The target is the GSK3-beta interaction protein from Microplitis.

Target sequence: MIHEEKVLDENEWKIEAQAIINDVKNHVLEINISHKLPSTNNKIYLNLTTLEGFKYTIEVSSAGFSIIADQHDTITNTRTQVFETPYGLLDSISEKYRESFGNDLIDKLNNLSDS

Starting binder: SRRAERILEAMIYHGGGEAIELLEEIREEENFLEFLKELAKEVLEYYEEAIEEGDEEEAEEFKALAIALYELAKKVKS

Predicted structure:
Amino acid sequence: MIHEEKVLDENEWKIEAQAIINDVKNHVLEINISHKLPSTNNKIYLNLTTLEGFKYTIEVSSAGFSIIADQHDTITNTRTQVFETPYGLLDSISEKYRESFGNDLIDKLNNLSDS
Amino acid sequence: SRRAERILEAMIYHGGGEAIELLEEIREEENFLEFLKELAKEVLEYYEEAIEEGDEEEAEEFKALAIALYELAKKVKS
């Protein structure tokens, strides 16, 4: 199999970012594409507020997901390790994300009998 | 439950093949849907424990298993 690293353009990064946002939005207070930090052909930035109320800027690139600031719309020289998925990142930093995911799944399981 | 513990033990120590065989034995019983719901909830507990212990790879495996059990339960209900 001949596969190279996936290369996205700026528009494709926005589409990917929106898919991520839709996947996790019910388990965070806020997640959206940063309007102040420009996306490029190589990366896009997300603003995250966890259910705990903690704020972060996330850099998304072909390398994965990393936190680059503990505020919205901010770039610093400090970043976490790169996570392969947004779910792994959220599992690492947000206890309430983990609880929300688990509770949602339990609710869905319990509702199978009622529908 | 004792059946759920046997399935989990098979998944942990014996791999998916034996776990599938145990699920097939139970699939024909009246309470298979409720068994799957119970098993998924127990797997979620193992997910929580893996997170607390810092076992990220194990946590991802248990999360994926819990989701798969939910999807199977949803299919069985329909």
């Amino acid at each position: 199999m001949i596969h190279e690293e996936k290369v996205l353009d700026e528009n494709e990064w926005k589409i990917e970012a929106q898919a991520i946002i839709n996947d996790v939005k019910n388990h965070v207070l806020e997640i959206n594409i940063s309007h102040k930090l420009p996306s490029t052909n190589n990366k896009i930035y997300l603003n995250l507020t966890t259910l705990e109320g903690f704020k972060y800027t996330i850099e998304v690139s072909s390398a994965g997901f990393s936190i680059i600031a503990d505020q919205h719309d901010t770039i610093t020289n400090t970043r976490t390790q790169v996570f392969e998925t947004p779910y792994g990142l959220l599992d690492s930093i947000s206890e309430k994300y983990r609880e929300s995911f688990g509770n949602d799944l339990i609710d869905k399981l319990n509702n199978l009998s009622d529908s | 439950s004792r059946r759920a513990e046997r399935i989990l033990e098979a998944m942990i120590y014996h791999g998916g093949g034996e776990a599938i065989e145990l699920l097939e034995e139970i699939r024909e019983e009246e309470n298979f849907l409720e068994f799957l719901k119970e098993l998924a909830k127990e797997v979620l507990e193992y997910y929580e424990e893996a997170i607390e212990e810092g076992d990220e790879e194990e946590a991802e495996e248990f999360k994926a298993l819990a989701i798969a059990l939910y999807e199977l339960a949803k299919k069985v209900k329909s």

Every structure and every change in binding described here is a computational prediction, not a measurement.

## Y70R

What happens when the binder's Y70, lying against the target's L105, K108, L109 and L112, becomes arginine?

The mutant ranks worse than the starting design, and no reliable bound structure emerges. A positive charge probably suits neither the leucines nor the neighboring lysine.

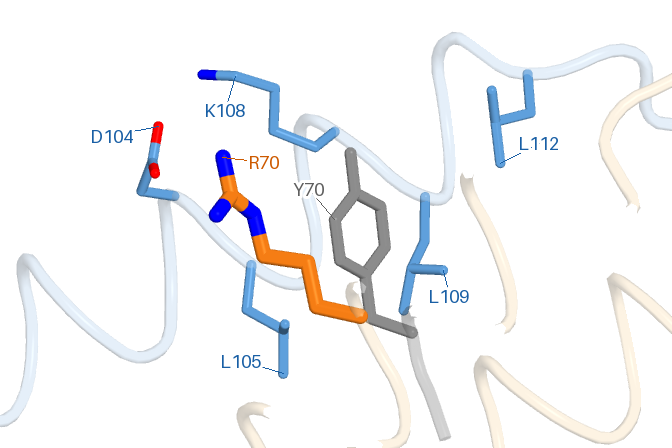
Y70R near target L105, K108, L109 and L112, with the old side chain gray, the new one orange and target residues blue. These views use one predicted model apiece and draw its polar contacts as dashes; some don't hold up in repeat predictions, and the text doesn't count them.

## E48F

The binder's E48 only grazes the target's R98, so what does E48F do?

The ranking hardly moves. The phenylalanine rests against target G102, but this extra contact brings no evident benefit.

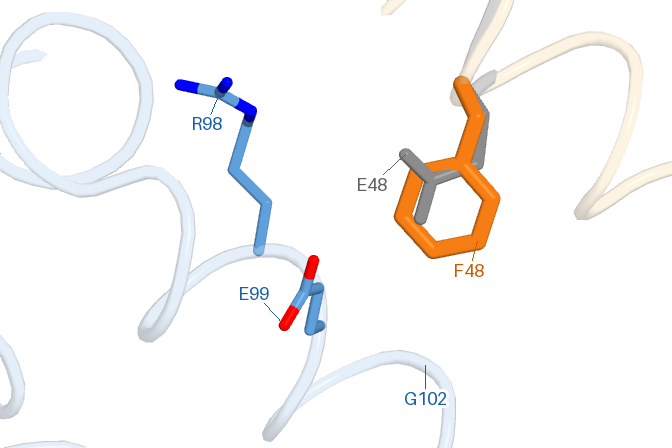
E48F beside target R98, E99 and G102.

## K41A

How does K41A fare, given that the binder's K41 hydrogen-bonds to the target's N110?

It ranks about level with the starting design. The alanine brushes target I106, while binder K37 gains contact with target N110 and binder Y47 with target R98. The lysine's hydrogen bond appears dispensable.

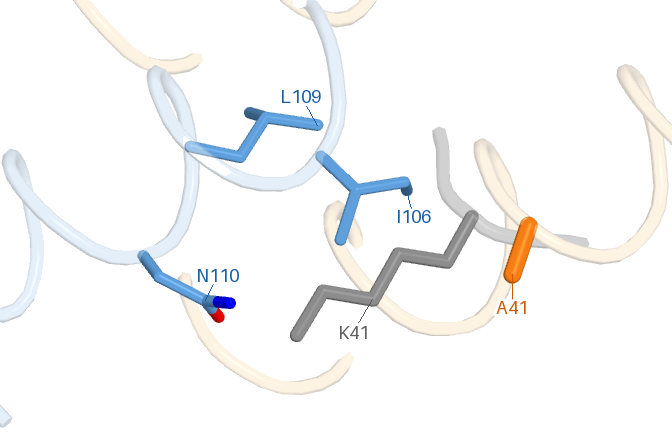
K41A with target I106, L109 and N110.

## I67A

The binder's I67 sits against the target's F101. What follows from I67A?

The calculation disfavors it and cannot place the binder with confidence. Alanine is probably too short to cover the phenylalanine ring as isoleucine does.

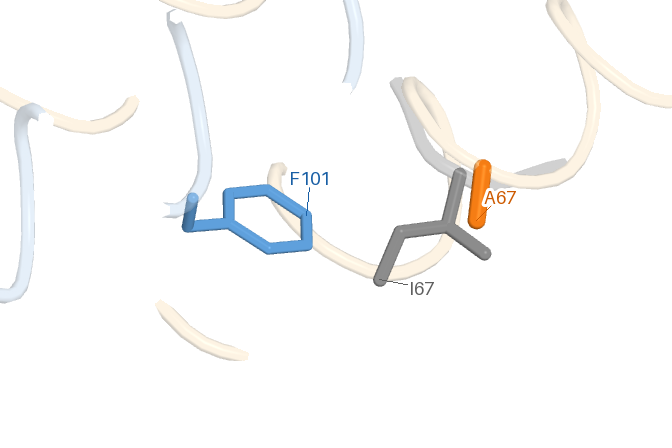
I67A next to target F101.

## K37N

What does K37N do where the binder's lysine touches the target's L109 and hydrogen-bonds to its S113?

The calculation shows no real preference. Asparagine keeps both interactions and adds a hydrogen bond to the backbone of target L109, so neither lysine's length nor its charge seems essential.

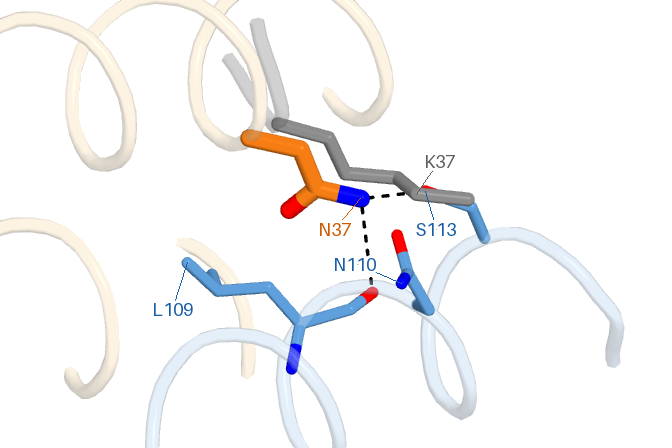
K37N among target L109, N110 and S113.

## E48G

What if E48G removes the binder side chain that lightly touches the target's R98?

The mutant ranks much like the starting design, which stays the current lead. Glycine makes no lasting target contact. With phenylalanine also tolerated, position 48 seems to contribute little at this stage.

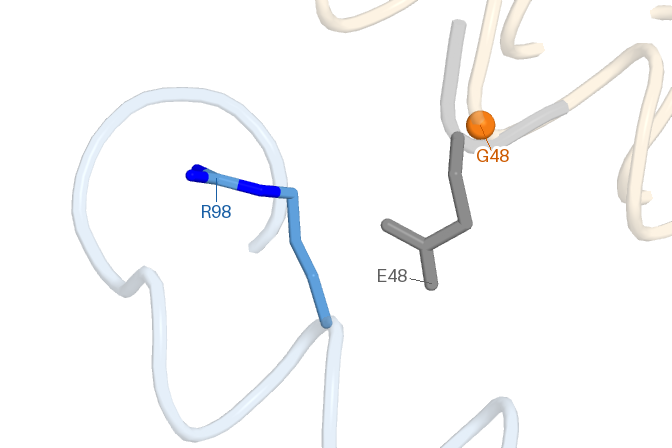
E48G opposite target R98.

## K77Y

The binder's K77 touches the target's L112, S113 and S115 and hydrogen-bonds to the backbone of L112 and S115. How does K77Y compare?

It ranks far better and becomes the current lead. Tyrosine gives up those hydrogen bonds and lies against target S113 and D114. Binder L33 now meets target S113 and binder Y47 meets target R98, while binder Y70 leaves target L112. The ring may help the binder settle differently against this end of the target, though the contacts do not fully explain so large a gain.

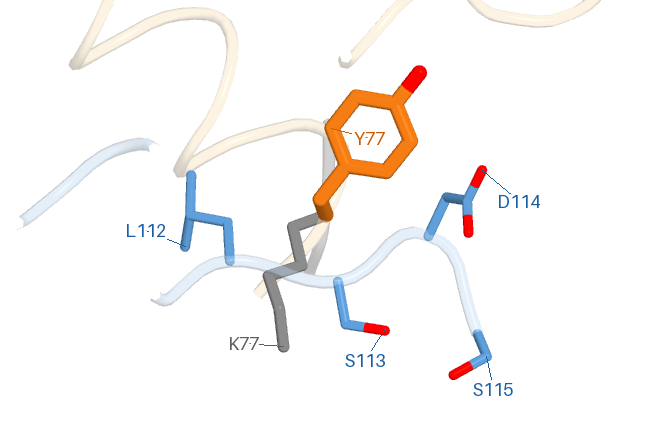
K77Y alongside target L112, S113, D114 and S115.

## K37W

In the current lead, binder K37 rests on target L109. What is the effect of K37W?

The mutant ranks far worse, with no dependable binding arrangement. Since the smaller asparagine is tolerated in the starting design, tryptophan may be too bulky here.

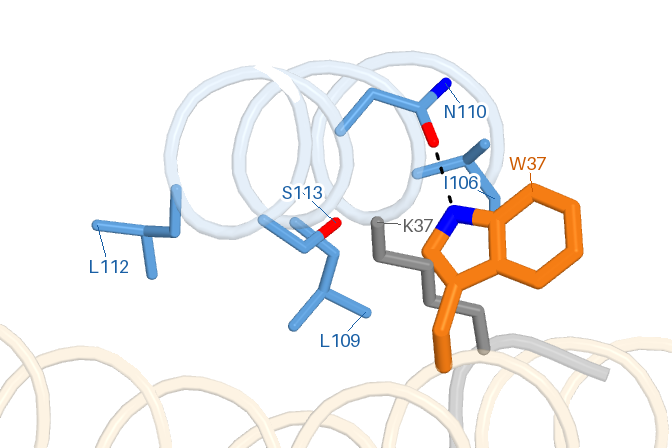
K37W near target I106, L109, N110 and S113.

## L44M

The binder's L44 nestles among the target's F101, G102 and I106. What does L44M change?

The calculation strongly disfavors it. Methionine only skims target G102 and L105, although binder K37 picks up target N110. Both side chains are hydrophobic, so leucine's compact, branched shape is probably what matters.

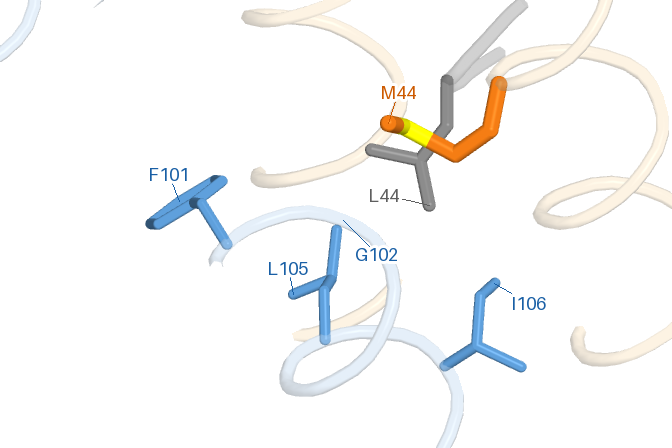
L44M facing target F101, G102, L105 and I106.

## K37P

How does the binder respond when K37P replaces the lysine that contacts target L109?

It ranks far below the current lead, and its placement on the target is uncertain. Proline lacks a backbone NH and likely distorts the binder's third helix, which carries much of the interface.

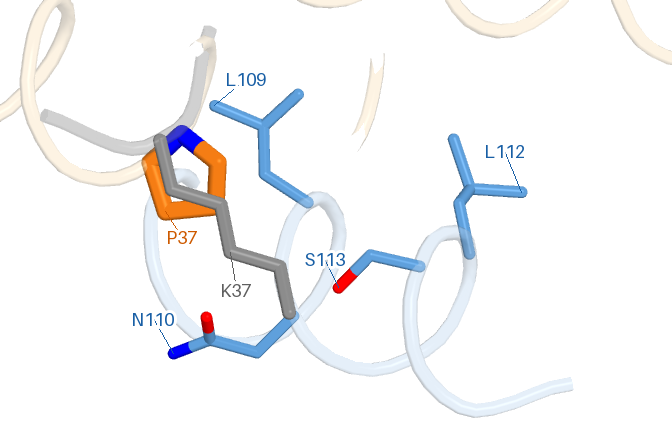
K37P with target L109, N110, L112 and S113.

## A73L

The binder's A73 makes faint contact with the target's L109 and L112. What comes of A73L?

This mutation is heavily disfavored and yields no trustworthy complex. Although leucine matches its neighbors chemically, there may be room for only a small side chain.

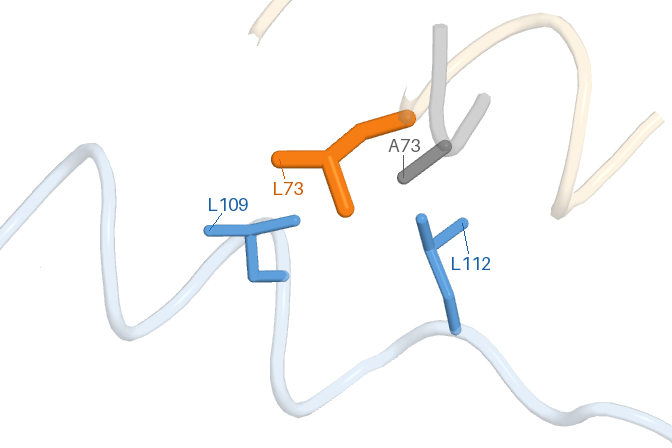
A73L laid onto the earlier design's pose, beside target L109 and L112.

## K63H

What does K63H do, given that binder K63 forms a salt bridge with target D91 and touches target F101?

The mutant ranks better and is the new current lead, carrying K77Y along. Histidine contacts target Y87 and F101 and hydrogen-bonds to target Y97. Binder Y47 and A66 also reach F101, and binder E60 hydrogen-bonds to target T85, while contacts from binder K41 to target I106 and binder Y70 to target L105 disappear. A polar ring seems to suit this aromatic cluster well enough to outweigh the lost salt bridge.

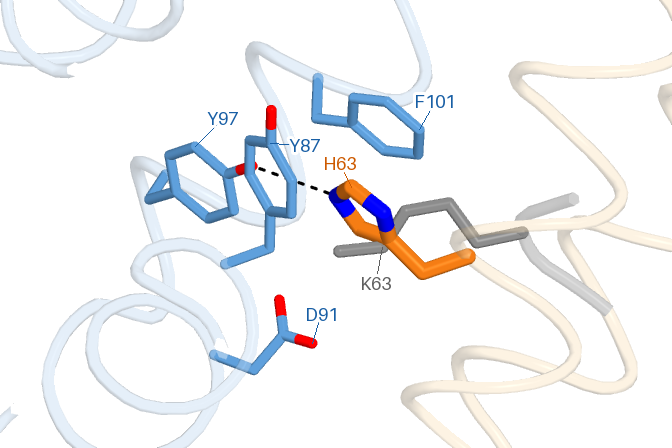
K63H amid target Y87, D91, Y97 and F101.

## Y77L

Binder Y77 now only brushes target S113. Where does Y77L land?

It ranks far worse. Leucine leans on target L112, and binder K37, A40 and K41 gain contacts with target S113, L109 and N110, respectively. However, binder L33 loses target L112, binder E48 its salt bridge to target R98, and binder E60 its hydrogen bond to target T85. These distant changes suggest that the whole binder shifts.

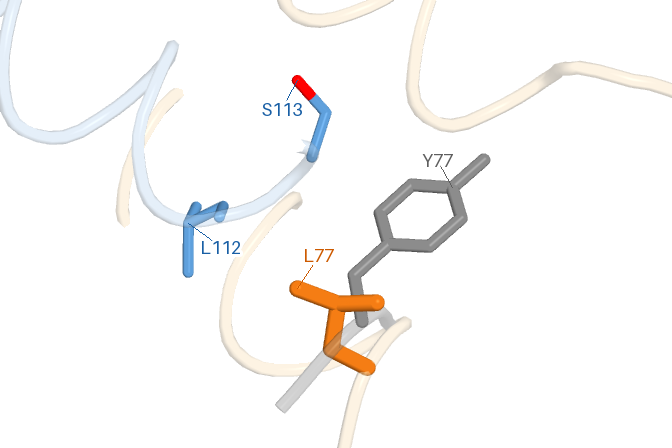
Y77L by target L112 and S113.

## Y47R

The binder's Y47 hydrogen-bonds to the target's D91 and lies against its D91, R98 and F101. How does Y47R do?

The calculation disfavors it. Arginine forms a salt bridge with D91 and still touches F101, and binder K37 and K41 gain contacts. But binder H63 loses its hydrogen bond to target Y97, and binder A66 parts from target F101 and L105. The tyrosine ring probably supports this cluster, whereas arginine brings like charge near target R98.

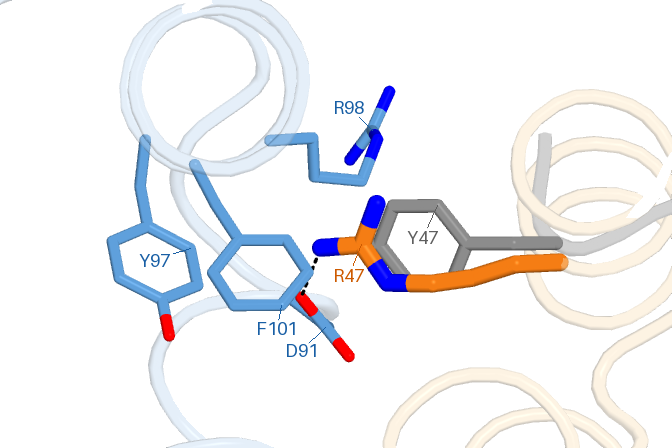
Y47R with target D91, Y97, R98 and F101.

## E60S

Binder E60 hydrogen-bonds to target T85 and the backbone of target G88, close to the like charge of target E84. What results from E60S?

The mutant ranks worse. Serine holds no consistent contact with the target, so the lost hydrogen bonds apparently matter more than any relief from repulsion.

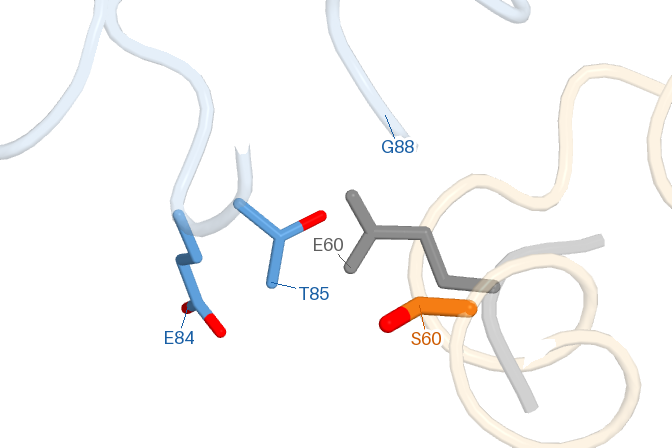
E60S near target E84, T85 and G88.

## Y77T

What happens when Y77T puts threonine in place of the binder tyrosine that grazes target S113?

This mutant is disfavored. Threonine touches target L112, and binder A40 and K41 gain contacts around target I106 and L109. Binder Y47 and E48 lose target R98, and binder A66 loses target F101. Like lysine and leucine, threonine contacts L112 yet ranks below tyrosine, hinting that the ring matters for how the binder sits.

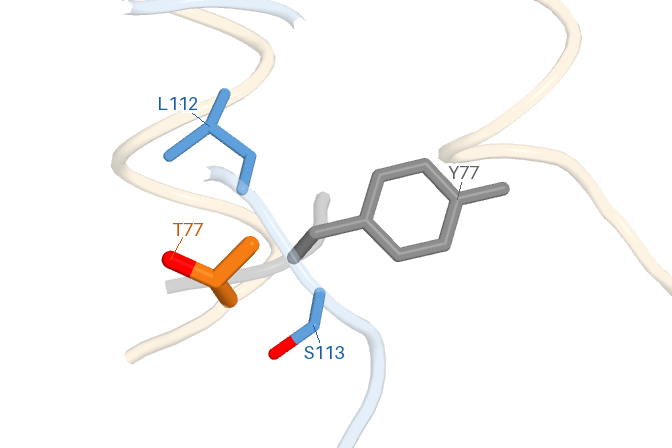
Y77T next to target L112 and S113.

## Y70F

Binder Y70 lies against target K108, L109 and L112. What does removing its hydroxyl with Y70F do?

The mutant ranks far worse. Phenylalanine keeps K108 and L109 but trades L112 for target L105, which binder A66 no longer touches. With arginine also disfavored, both ring and hydroxyl may be needed, though no hydrogen bond to the target explains the hydroxyl's role.

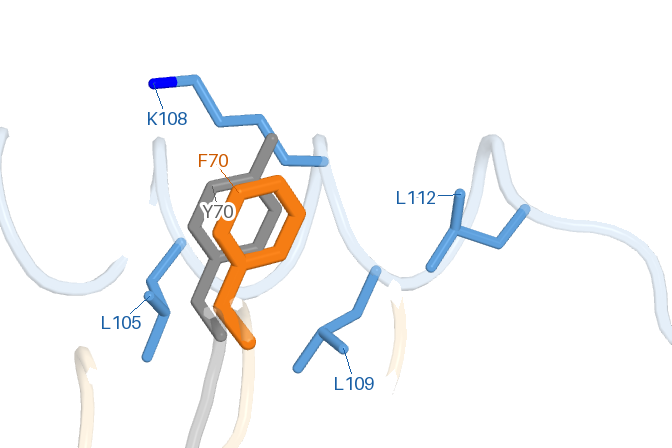
Y70F against target L105, K108, L109 and L112.

## What this target wants

The best design overall is K63H/K77Y, which ranks far better than the start and has a confidently predicted interface.

Final binder: SRRAERILEAMIYHGGGEAIELLEEIREEENFLEFLKELAKEVLEYYEEAIEEGDEEEAEEFHALAIALYELAKKVYS

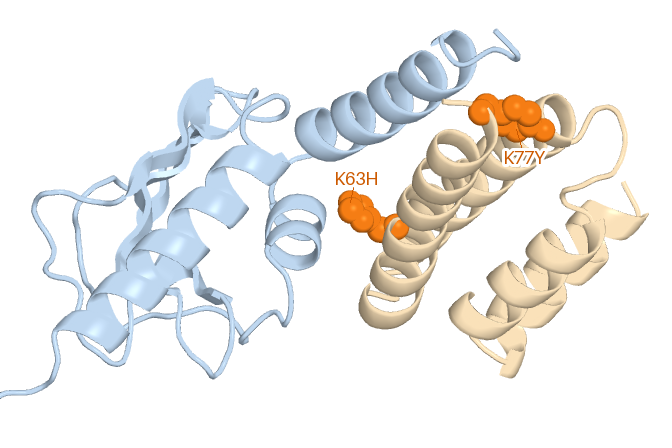
The final complex, with the target pale blue, the binder pale orange and the side chains that differ from the start as orange spheres.

The predictions favor a closely fitted hydrophobic center, where the binder's third and fourth helices cover the target's F101, L105, I106 and L109. On the binder, that means branched L44, a substantial nonpolar side chain such as I67, tyrosine at 70 and a small residue at 73.

On one flank, they favor polar rings at binder 47 and 63, with tyrosine bonding to target D91 and histidine to target Y97, plus a glutamate at binder 60 that reaches target T85 and G88. On the other, they favor tyrosine at binder 77, near target S113. Binder positions 41 and 48 appear more forgiving, as does 37 for asparagine, though these substitutions are tested only in the starting design.

The calculations argue against tryptophan or proline at binder 37, arginine at 47 or 70, added bulk at 73, shortening at 60 or 67, and leucine or threonine at 77. Even the conservative L44M and Y70F are strongly disfavored, so shape and fit appear to matter more than simply adding hydrophobicity or salt bridges.